User: Which surface does this nanobody cover on its target, a helix-turn-helix domain protein from an unclassified Clostridium?

The target sequence is: MQYGLKIKLKRIEKGYTQKKLAQELSVTVSTIQNYEAEKREPKIETMKKLSKILGISVQDLFFSDEE

The starting nanobody is: EVQLAESGGGLVEPGGSLRLSCAASGRIDSNIPMGWGRQAPGKQRELVATIYSDGSAAYVDSVKGRFTISRDNAKNTVYLQMNSLKPEDTAVYYCNARYYDSSGRRIASWGQGTQVTVSS

Predicted starting complex, target first:
């Protein structure tokens, strides 16, 4: 599963809108949309924040071809 | 597919320096994001530094100011210059590349690793 789809599905599972996730990350809604569309890869620090918020490791989210 | 070959690891005293190299080969259509991760014994692999397709770099806080990632596009090689090394930098260092294959599937490839040991 691609990381953009993983972010979207985990965000929805946690009950977050794109706006709320953007607020938690201190980024724009457009930035969240670009992450979910895989138009922009998050920087290392943002990967770590996403991992904490979404409850999925950086390895599983961005660096694994499985699950 | 992209293949990665790391080199430059070794034993160094605290405060010392090492330069890691990673040669990328295979089907490389453009400047893909590349980087370095490390795995210390009993820990999960962590990303350390990355260089993006536009040439910008990002680092984890623990290495900022000490490590520099760079790329030689003519050689398809990325480097990690590691200065002011500390014992906590001891790990196997892995080169990483992220790209999309011909079917549009994202691949996150890791090399075989090179050991870096910082000890007196």
């Amino acid at each position: 599963m691609q990381y953009g789809l993983k972010i979207k599905l985990k965000r929805i599972e946690k009950g977050y809108t794109q706006k709320k996730l953007a607020q938690e990350l201190s980024v724009t809604v457009s930035t969240i949309q670009n992450y979910e569309a895989e138009k922009r890869e998050p920087k290392i620090e943002t990967m770590k924040k996403l991992s904490k918020i979404l409850g999925i490791s950086v390895q599983d989210l961005f660096f694994s071809d499985e699950e | 597919e992209v293949q990665l070959a790391e080199s430059g690891g070794g034993l160094v005293e605290p405060g010392g320096s090492l330069r890691l190299s990673c040669a990328a080969s295979g089907r490389i259509d453009s400047n893909i994001p590349m980087g370095w991760g490390r795995q210390a014994p009993g820990k999960q692999r962590e990303l350390v530094a990355t260089i993006y397709s536009d040439g910008s770099a990002a680092y984890v806080d623990s290495v900022k100011g000490r490590f520099t990632i760079s790329r030689d596009n003519a050689k398809n090689t990325v480097y990690l210059q590691m200065n002011s090394l500390k014992p906590e930098d001891t790990a196997v260092y892995y080169c990483n590349a992220r790209y999309y294959d011909s079917s549009g599937r994202r691949i996150a490839s890791w090399g075989q690793g090179t050991q870096v040991t910082v000890s007196s």

Expert: It covers a patch of helices and loops, where the target's hydrophobic I44, F62 and F63 lie alongside Q2, Y3, K43 and the acidic E38, E41 and E45. The binder's CDR2 and framework meet the stretch around I44, while CDR3 reaches Q2, E38, E41 and F63. Numbering is sequential along each chain, not by an antibody scheme.

The structures are predictions, and every verdict on binding is computed from them rather than measured. Each variant is built on and compared with the template, the best design so far.

User: Is the variant with R105L, I107M and A108P predicted to bind the target more strongly?

Expert: No, it appears to bind more weakly. In the template's CDR3, R105 and I107 only graze the target, while A108 rests against the target's F63. The variant cannot be placed reliably. Proline may distort the loop, but the edits can't be separated.

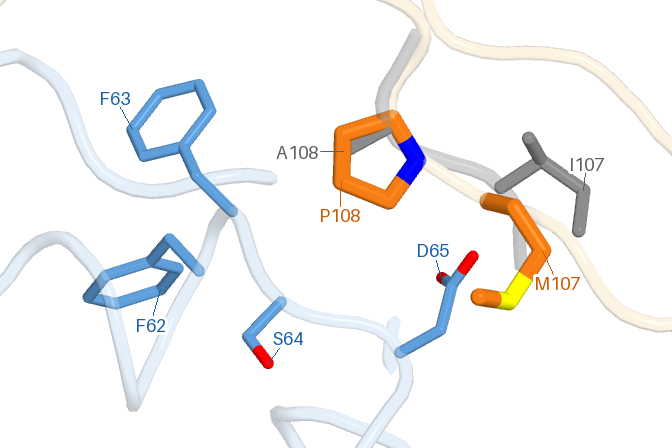
A108P and I107M, overlaid on the template's pose near the target's F63 and D65, with old side chains gray, new ones orange and target residues blue. Each close-up shows one of several predicted models, with close polar atoms joined by dashes; some don't hold up in repeat predictions, and the text doesn't count them.

User: Y100N, G104L and A108N: keep or toss, binding-wise?

Expert: Toss; predicted binding worsens. The template's Y100 hydrogen-bonds to the target's E38, its G104 backbone bonds to Q2, and its A108 meets F63. With all of them changed, no dependable binding position emerges, and any could be responsible.

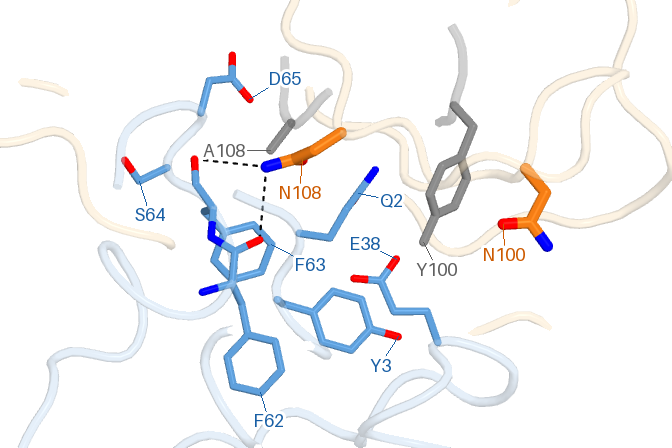
A108N and Y100N with the target's E38, F62 and F63.

User: Does the Y100R variant hold on to the target more tightly?

Expert: Seemingly not; its predicted grip stays similar. The tyrosine's hydrogen bond to the target's E38 becomes a salt bridge. Both side chains are long and can donate a hydrogen bond to a carboxylate, which may explain the even trade. The template keeps Y100.

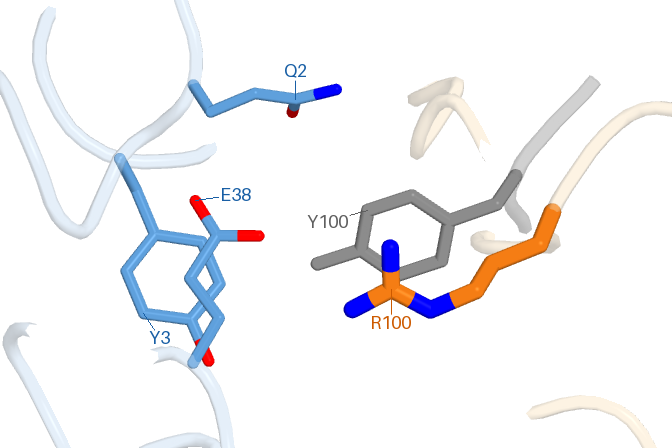
Y100R beside the target's E38, Q2 and Y3.

User: Does Y100L give this binder better affinity than the template has?

Expert: No, poorer predicted affinity. Leucine has no polar group to offer the target's E38, and the modelled complex becomes uncertain. Since arginine is tolerated, the position probably needs a donor more than a ring.

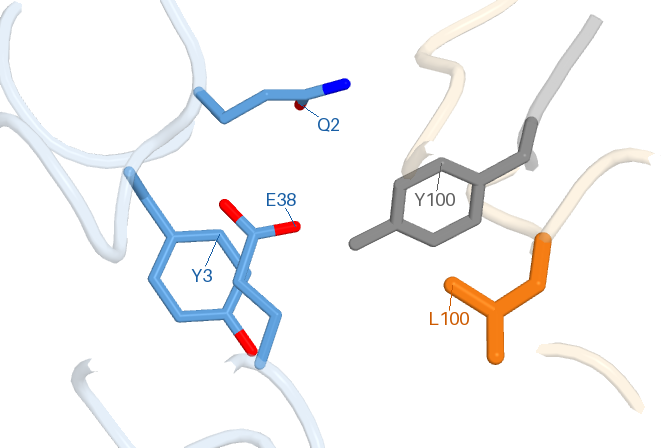
Y100L near the target's E38, Q2 and Y3.

User: Explain whether the variant with Y59W, Y100V and G104S gains or loses affinity.

Expert: It loses predicted affinity. The binder's Y59, in CDR2, only brushes the target's I44 and E45, whereas valine at 100 removes the donor to E38. That is a plausible cause, but the edits come together and the variant has no trustworthy placement to inspect.

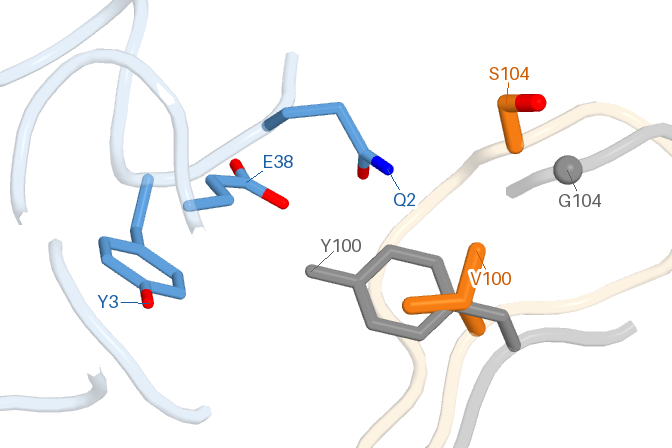
Y100V and G104S, overlaid on the template's pose near the target's Q2, Y3 and E38.

User: Is the variant with Y52F, S56F and R106E predicted to bind more strongly?

Expert: No, it appears weaker. The template's Y52 hydrogen-bonds to the target's P42 backbone and leans on K43, which S56 skims. Its R106 forms a salt bridge with E41, lies against Y3, and bonds to Q2 and the F62 backbone. The variant's position is unresolved. Losing a hydroxyl or putting an acid beside E41 could each hurt.

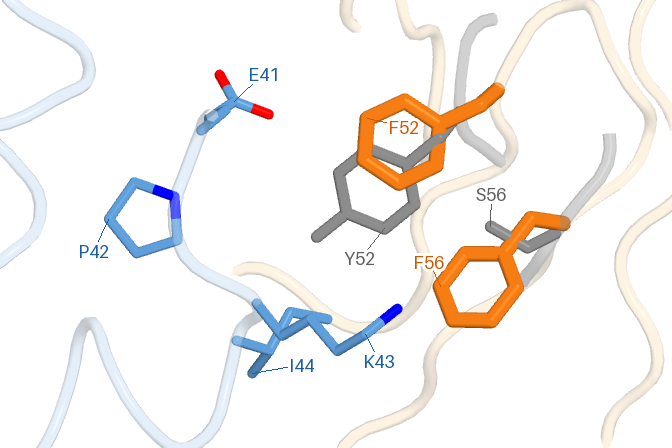
Y52F and S56F, overlaid on the template's pose near the target's P42 and K43.

User: A108V: keep or toss?

Expert: Keep; predicted binding improves. Both alanine and valine at this CDR3 position touch the target's F63, but valine's extra methyl groups probably cover more of the ring. A108V joins the template.

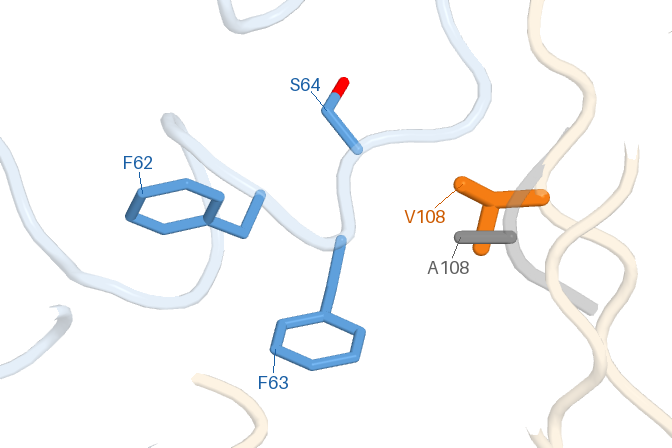
A108V beside the target's F62, F63 and S64.

User: Does the R98H variant hold on more tightly?

Expert: Seemingly not; its predicted grip loosens greatly. The binder's R98, in CDR3, pairs with the target's E41 while lying against F63. Histidine is shorter and mostly neutral, so it probably cannot serve both roles, and the model finds no convincing complex.

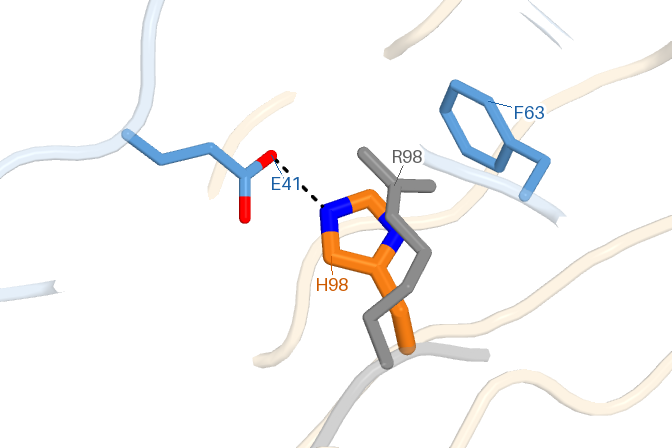
R98H with the target's E41 and F63.

User: Does G104A give better affinity than the template has?

Expert: No, about equal predicted affinity. In the current template G104 only skims the target's Q2, and alanine does the same. The added methyl seems to fit without contributing, so glycine stays.

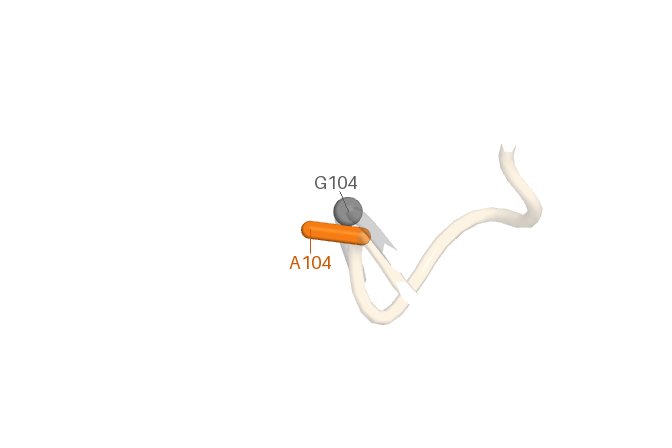
G104A, with no target residue close enough to be drawn.

User: Explain whether the Y100V variant gains or loses affinity.

Expert: It loses predicted affinity. The hydrogen bond to the target's E38 is impossible for valine, and the binder's placement becomes unreliable. This echoes leucine and supports the need for a long polar side chain.

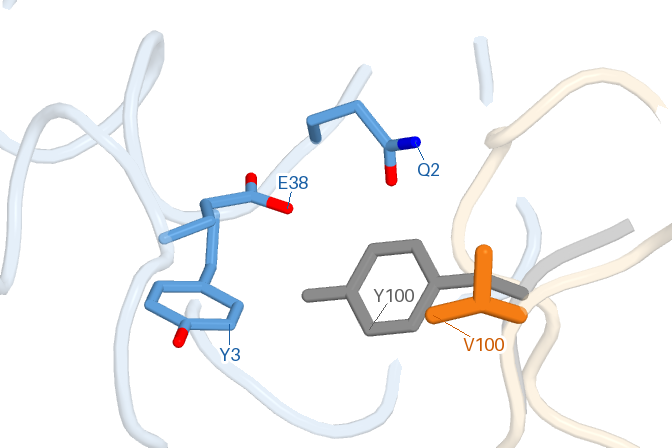
Y100V near the target's E38, Q2 and Y3.

User: Is the A58S variant predicted to bind more strongly?

Expert: Yes, it appears to bind much more strongly. Alanine at this CDR2 position simply touches the target's I44. Serine hydrogen-bonds to the I44 backbone and also contacts K43, so a small hydroxyl seems well suited to anchoring this stretch. Elsewhere, the binder's L47 reaches the target's V58, and G104 regains its backbone bond to Q2. A58S joins the template.

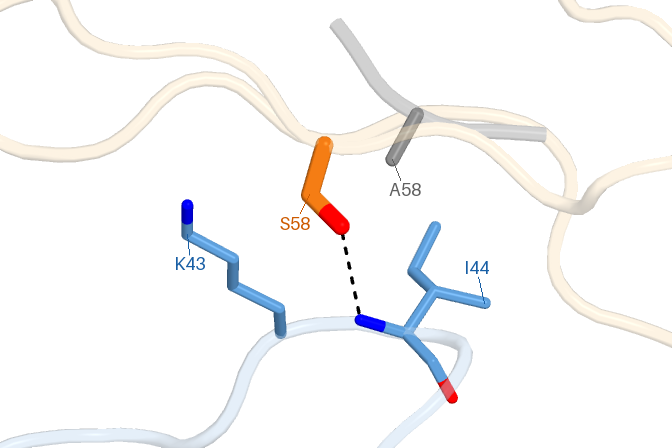
A58S beside the target's K43 and I44.

User: D29S, P33T and A57T: keep or toss?

Expert: Keep; predicted binding improves. In CDR1, position 29 stays clear of the target and 33 still only grazes the target's E41, while T57 in CDR2 now brushes K43.

The larger shifts are indirect. The binder's Y52 gains a hydrogen bond to E41, its V60 meets I44, and its L47 trades the target's V58 for M47. Meanwhile its T50 eases off I44 and G104 loses the bond to Q2. The binder may be settling differently, though no single edit can take the credit. All three join the template.

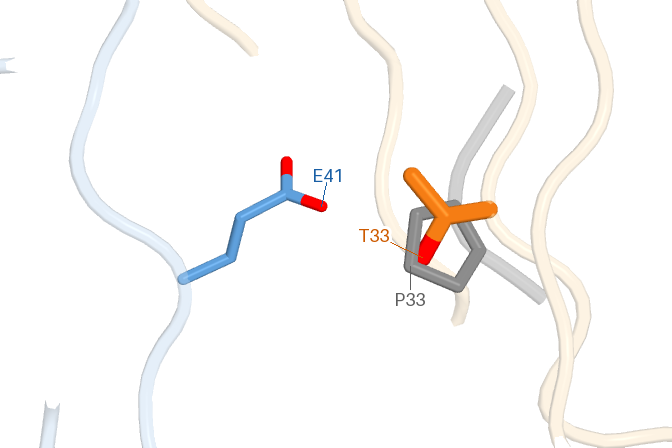
P33T near the target's E41.

User: Does the variant with T50Y, R105Y and R106H hold on more tightly?

Expert: Seemingly not; its predicted grip is far looser. The binder's new Y50 presses against the target's I44 and F63, Y105 meets Q2 and Y3, and T33 bonds to E41. But H106 keeps none of the arginine's contacts, and Y52 loses its bond to E41. The gains apparently fail to cover the losses.

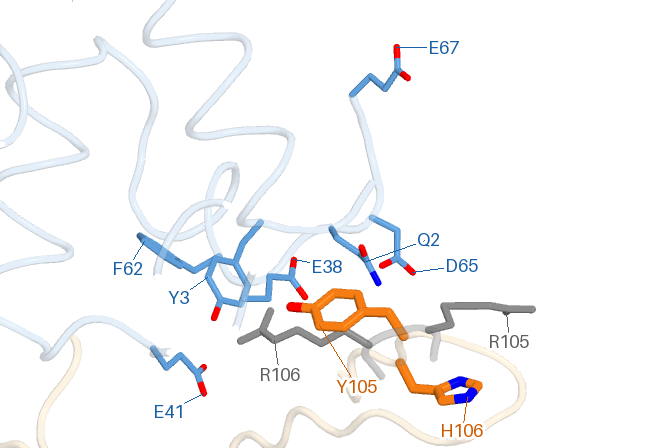
R106H and R105Y with the target's Q2, Y3, E41 and F62.

User: Does T50W give better affinity than the template has?

Expert: No, far poorer predicted affinity. The binder's T50, in CDR2, only lightly touches the target's E41 and I44. Tryptophan sits against I44 and F63, yet the binder's Y52 loses its hydrogen bond to E41, as it does in the variant carrying Y50. A large ring here probably disturbs the neighbouring fit.

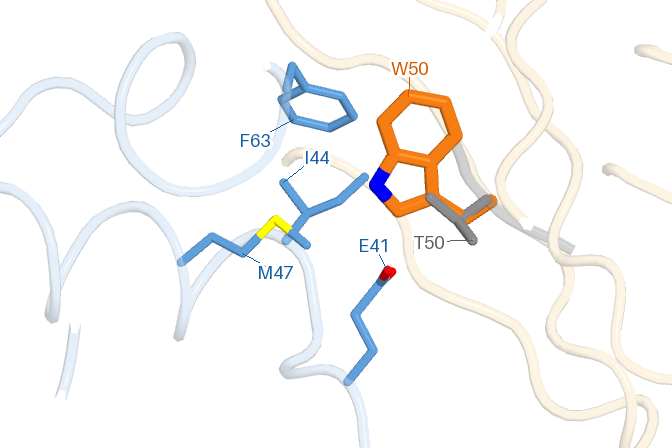
T50W among the target's E41, I44, M47 and F63.

User: Explain whether the variant with Y52F, Y59V and R105S gains or loses affinity.

Expert: It loses a great deal of predicted affinity. The binder's F52 touches the target's E41 and K43 but lacks the hydroxyl to bond with E41, and R106 loses its backbone bond to Q2. Positions 59 and 105 remain marginal contacts. The missing hydroxyl is a likely contributor, though it isn't isolated.

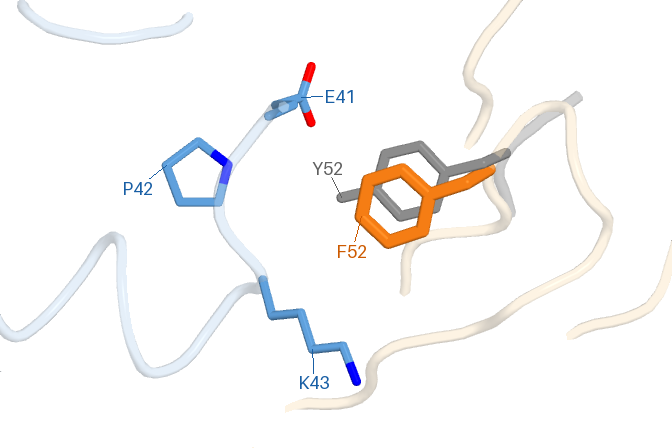
Y52F beside the target's E41, P42 and K43.

User: Is the variant with Y59I, N96Y and R106Y predicted to bind more strongly?

Expert: No, it appears much weaker. The binder's I59 remains peripheral, and Y96 in CDR3 makes fuller contact with the target's F63. Y106 still touches Q2 and Y3 and bonds to the F62 backbone, but gives up the bond to Q2 and the salt bridge with E41. The binder's Y52 also lets go of E41, and its L47 of M47. Neglecting E41 may be the main cost.

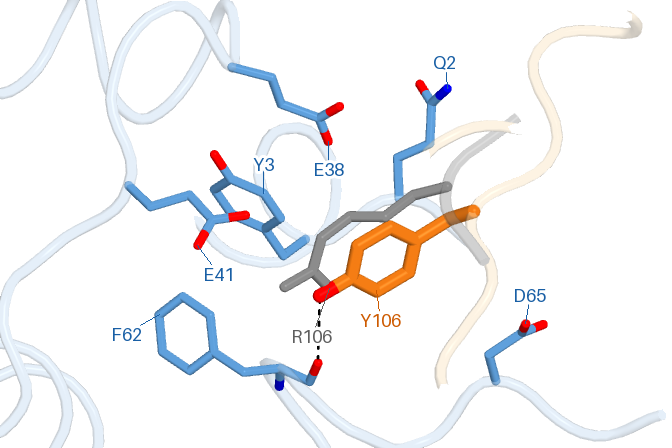
R106Y with the target's Q2, Y3, E41 and F62.

User: Y59N, R105K and R106K: keep or toss?

Expert: Toss; predicted binding worsens sharply. The binder's N59 brushes the target much as tyrosine does, and K105 drifts clear. K106 only rests against the target's Q2, losing Y3, E41 and F62. Charge alone seems insufficient, perhaps because lysine lacks arginine's broad, flat hydrogen-bonding tip, although the other edits may contribute.

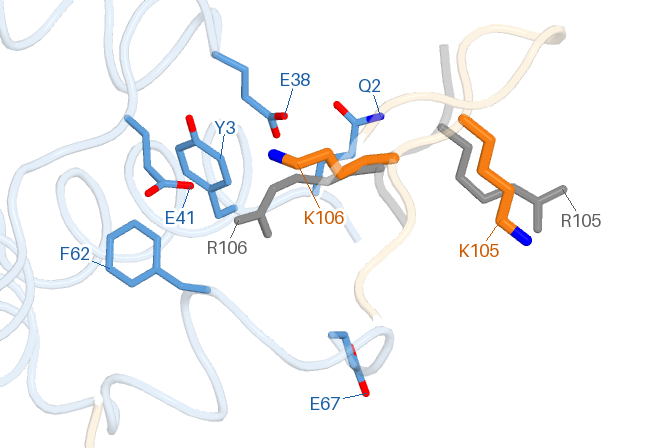
R106K and R105K with the target's Q2, Y3, E41 and F62.

User: Does the variant with Y52F, Y100V and V108L hold on more tightly?

Expert: Seemingly not; its predicted grip weakens greatly. The edits remove the hydroxyls that bond to the target's E41 and E38 and enlarge the side chain facing F63. No credible arrangement emerges. Y100V is already unfavorable alone, so this says little about leucine at 108.

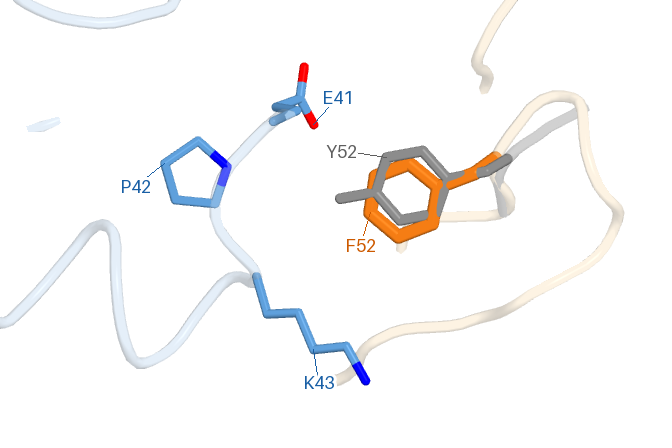
Y52F, overlaid on the template's pose near the target's E41, P42 and K43.

User: Does R106S give better affinity than the template has?

Expert: No, far poorer predicted affinity. Serine only skims the target's Q2 and D65, abandoning the arginine's ties to Y3, E41 and F62. The binder's G104 regains its backbone bond to Q2, evidently not enough. This lone edit points to R106 as an anchor, consistent with the other variants that replace it.

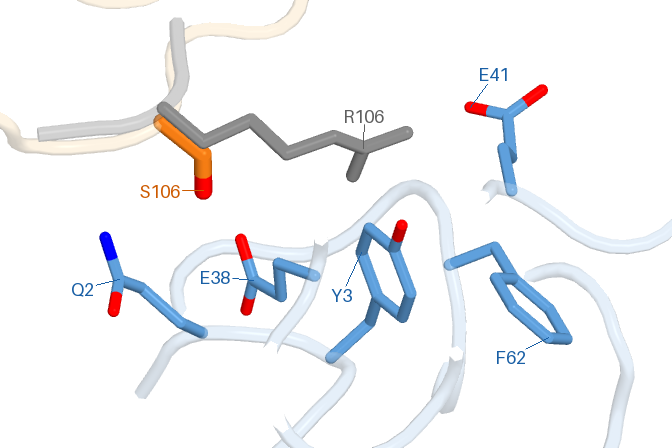
R106S with the target's Q2, Y3, E41 and F62.

User: Which design comes out best overall?

Expert: The template carrying D29S, P33T, A57T, A58S and A108V. It is predicted to bind far better than the start, with a confidently modelled interface.

Its sequence is: EVQLAESGGGLVEPGGSLRLSCAASGRISSNITMGWGRQAPGKQRELVATIYSDGSTSYVDSVKGRFTISRDNAKNTVYLQMNSLKPEDTAVYYCNARYYDSSGRRIVSWGQGTQVTVSS

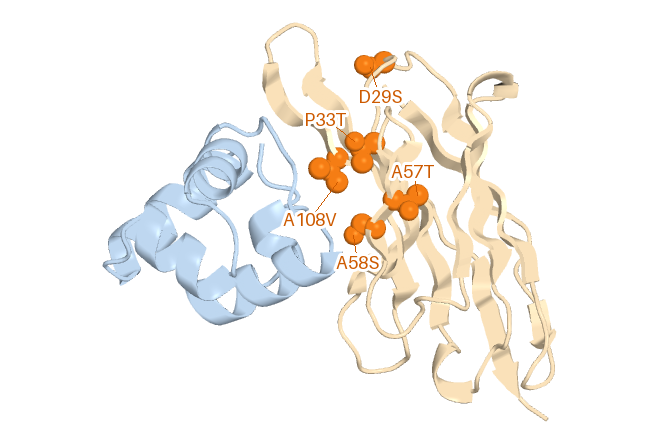
The whole final complex, with the target pale blue, the binder pale orange and the side chains that differ from the start as orange spheres.

User: What does this target want from a binder?

Expert: The predictions favor long hydrogen-bond donors facing its acids. The binder's R98 and R106 pair with the target's E41 while lying against F63 and Y3, respectively. Tyrosine at binder position 52 also bonds to E41, and tyrosine or arginine at 100 serves E38.

Around the target's hydrophobic patch, they favor modest side chains: serine at binder position 58 to bond with the I44 backbone, and valine at 108 against F63. The framework's L47, V60 and W110 complete that cover, though they are never varied.

They disfavor replacing R98 or R106, putting leucine or valine at 100, and adding a large ring at 50. Removing the hydroxyl at 52 also looks unfavorable, though that edit only appears in combination. Extra hydrophobic contact is not predicted to pay when it costs the bonds to E41.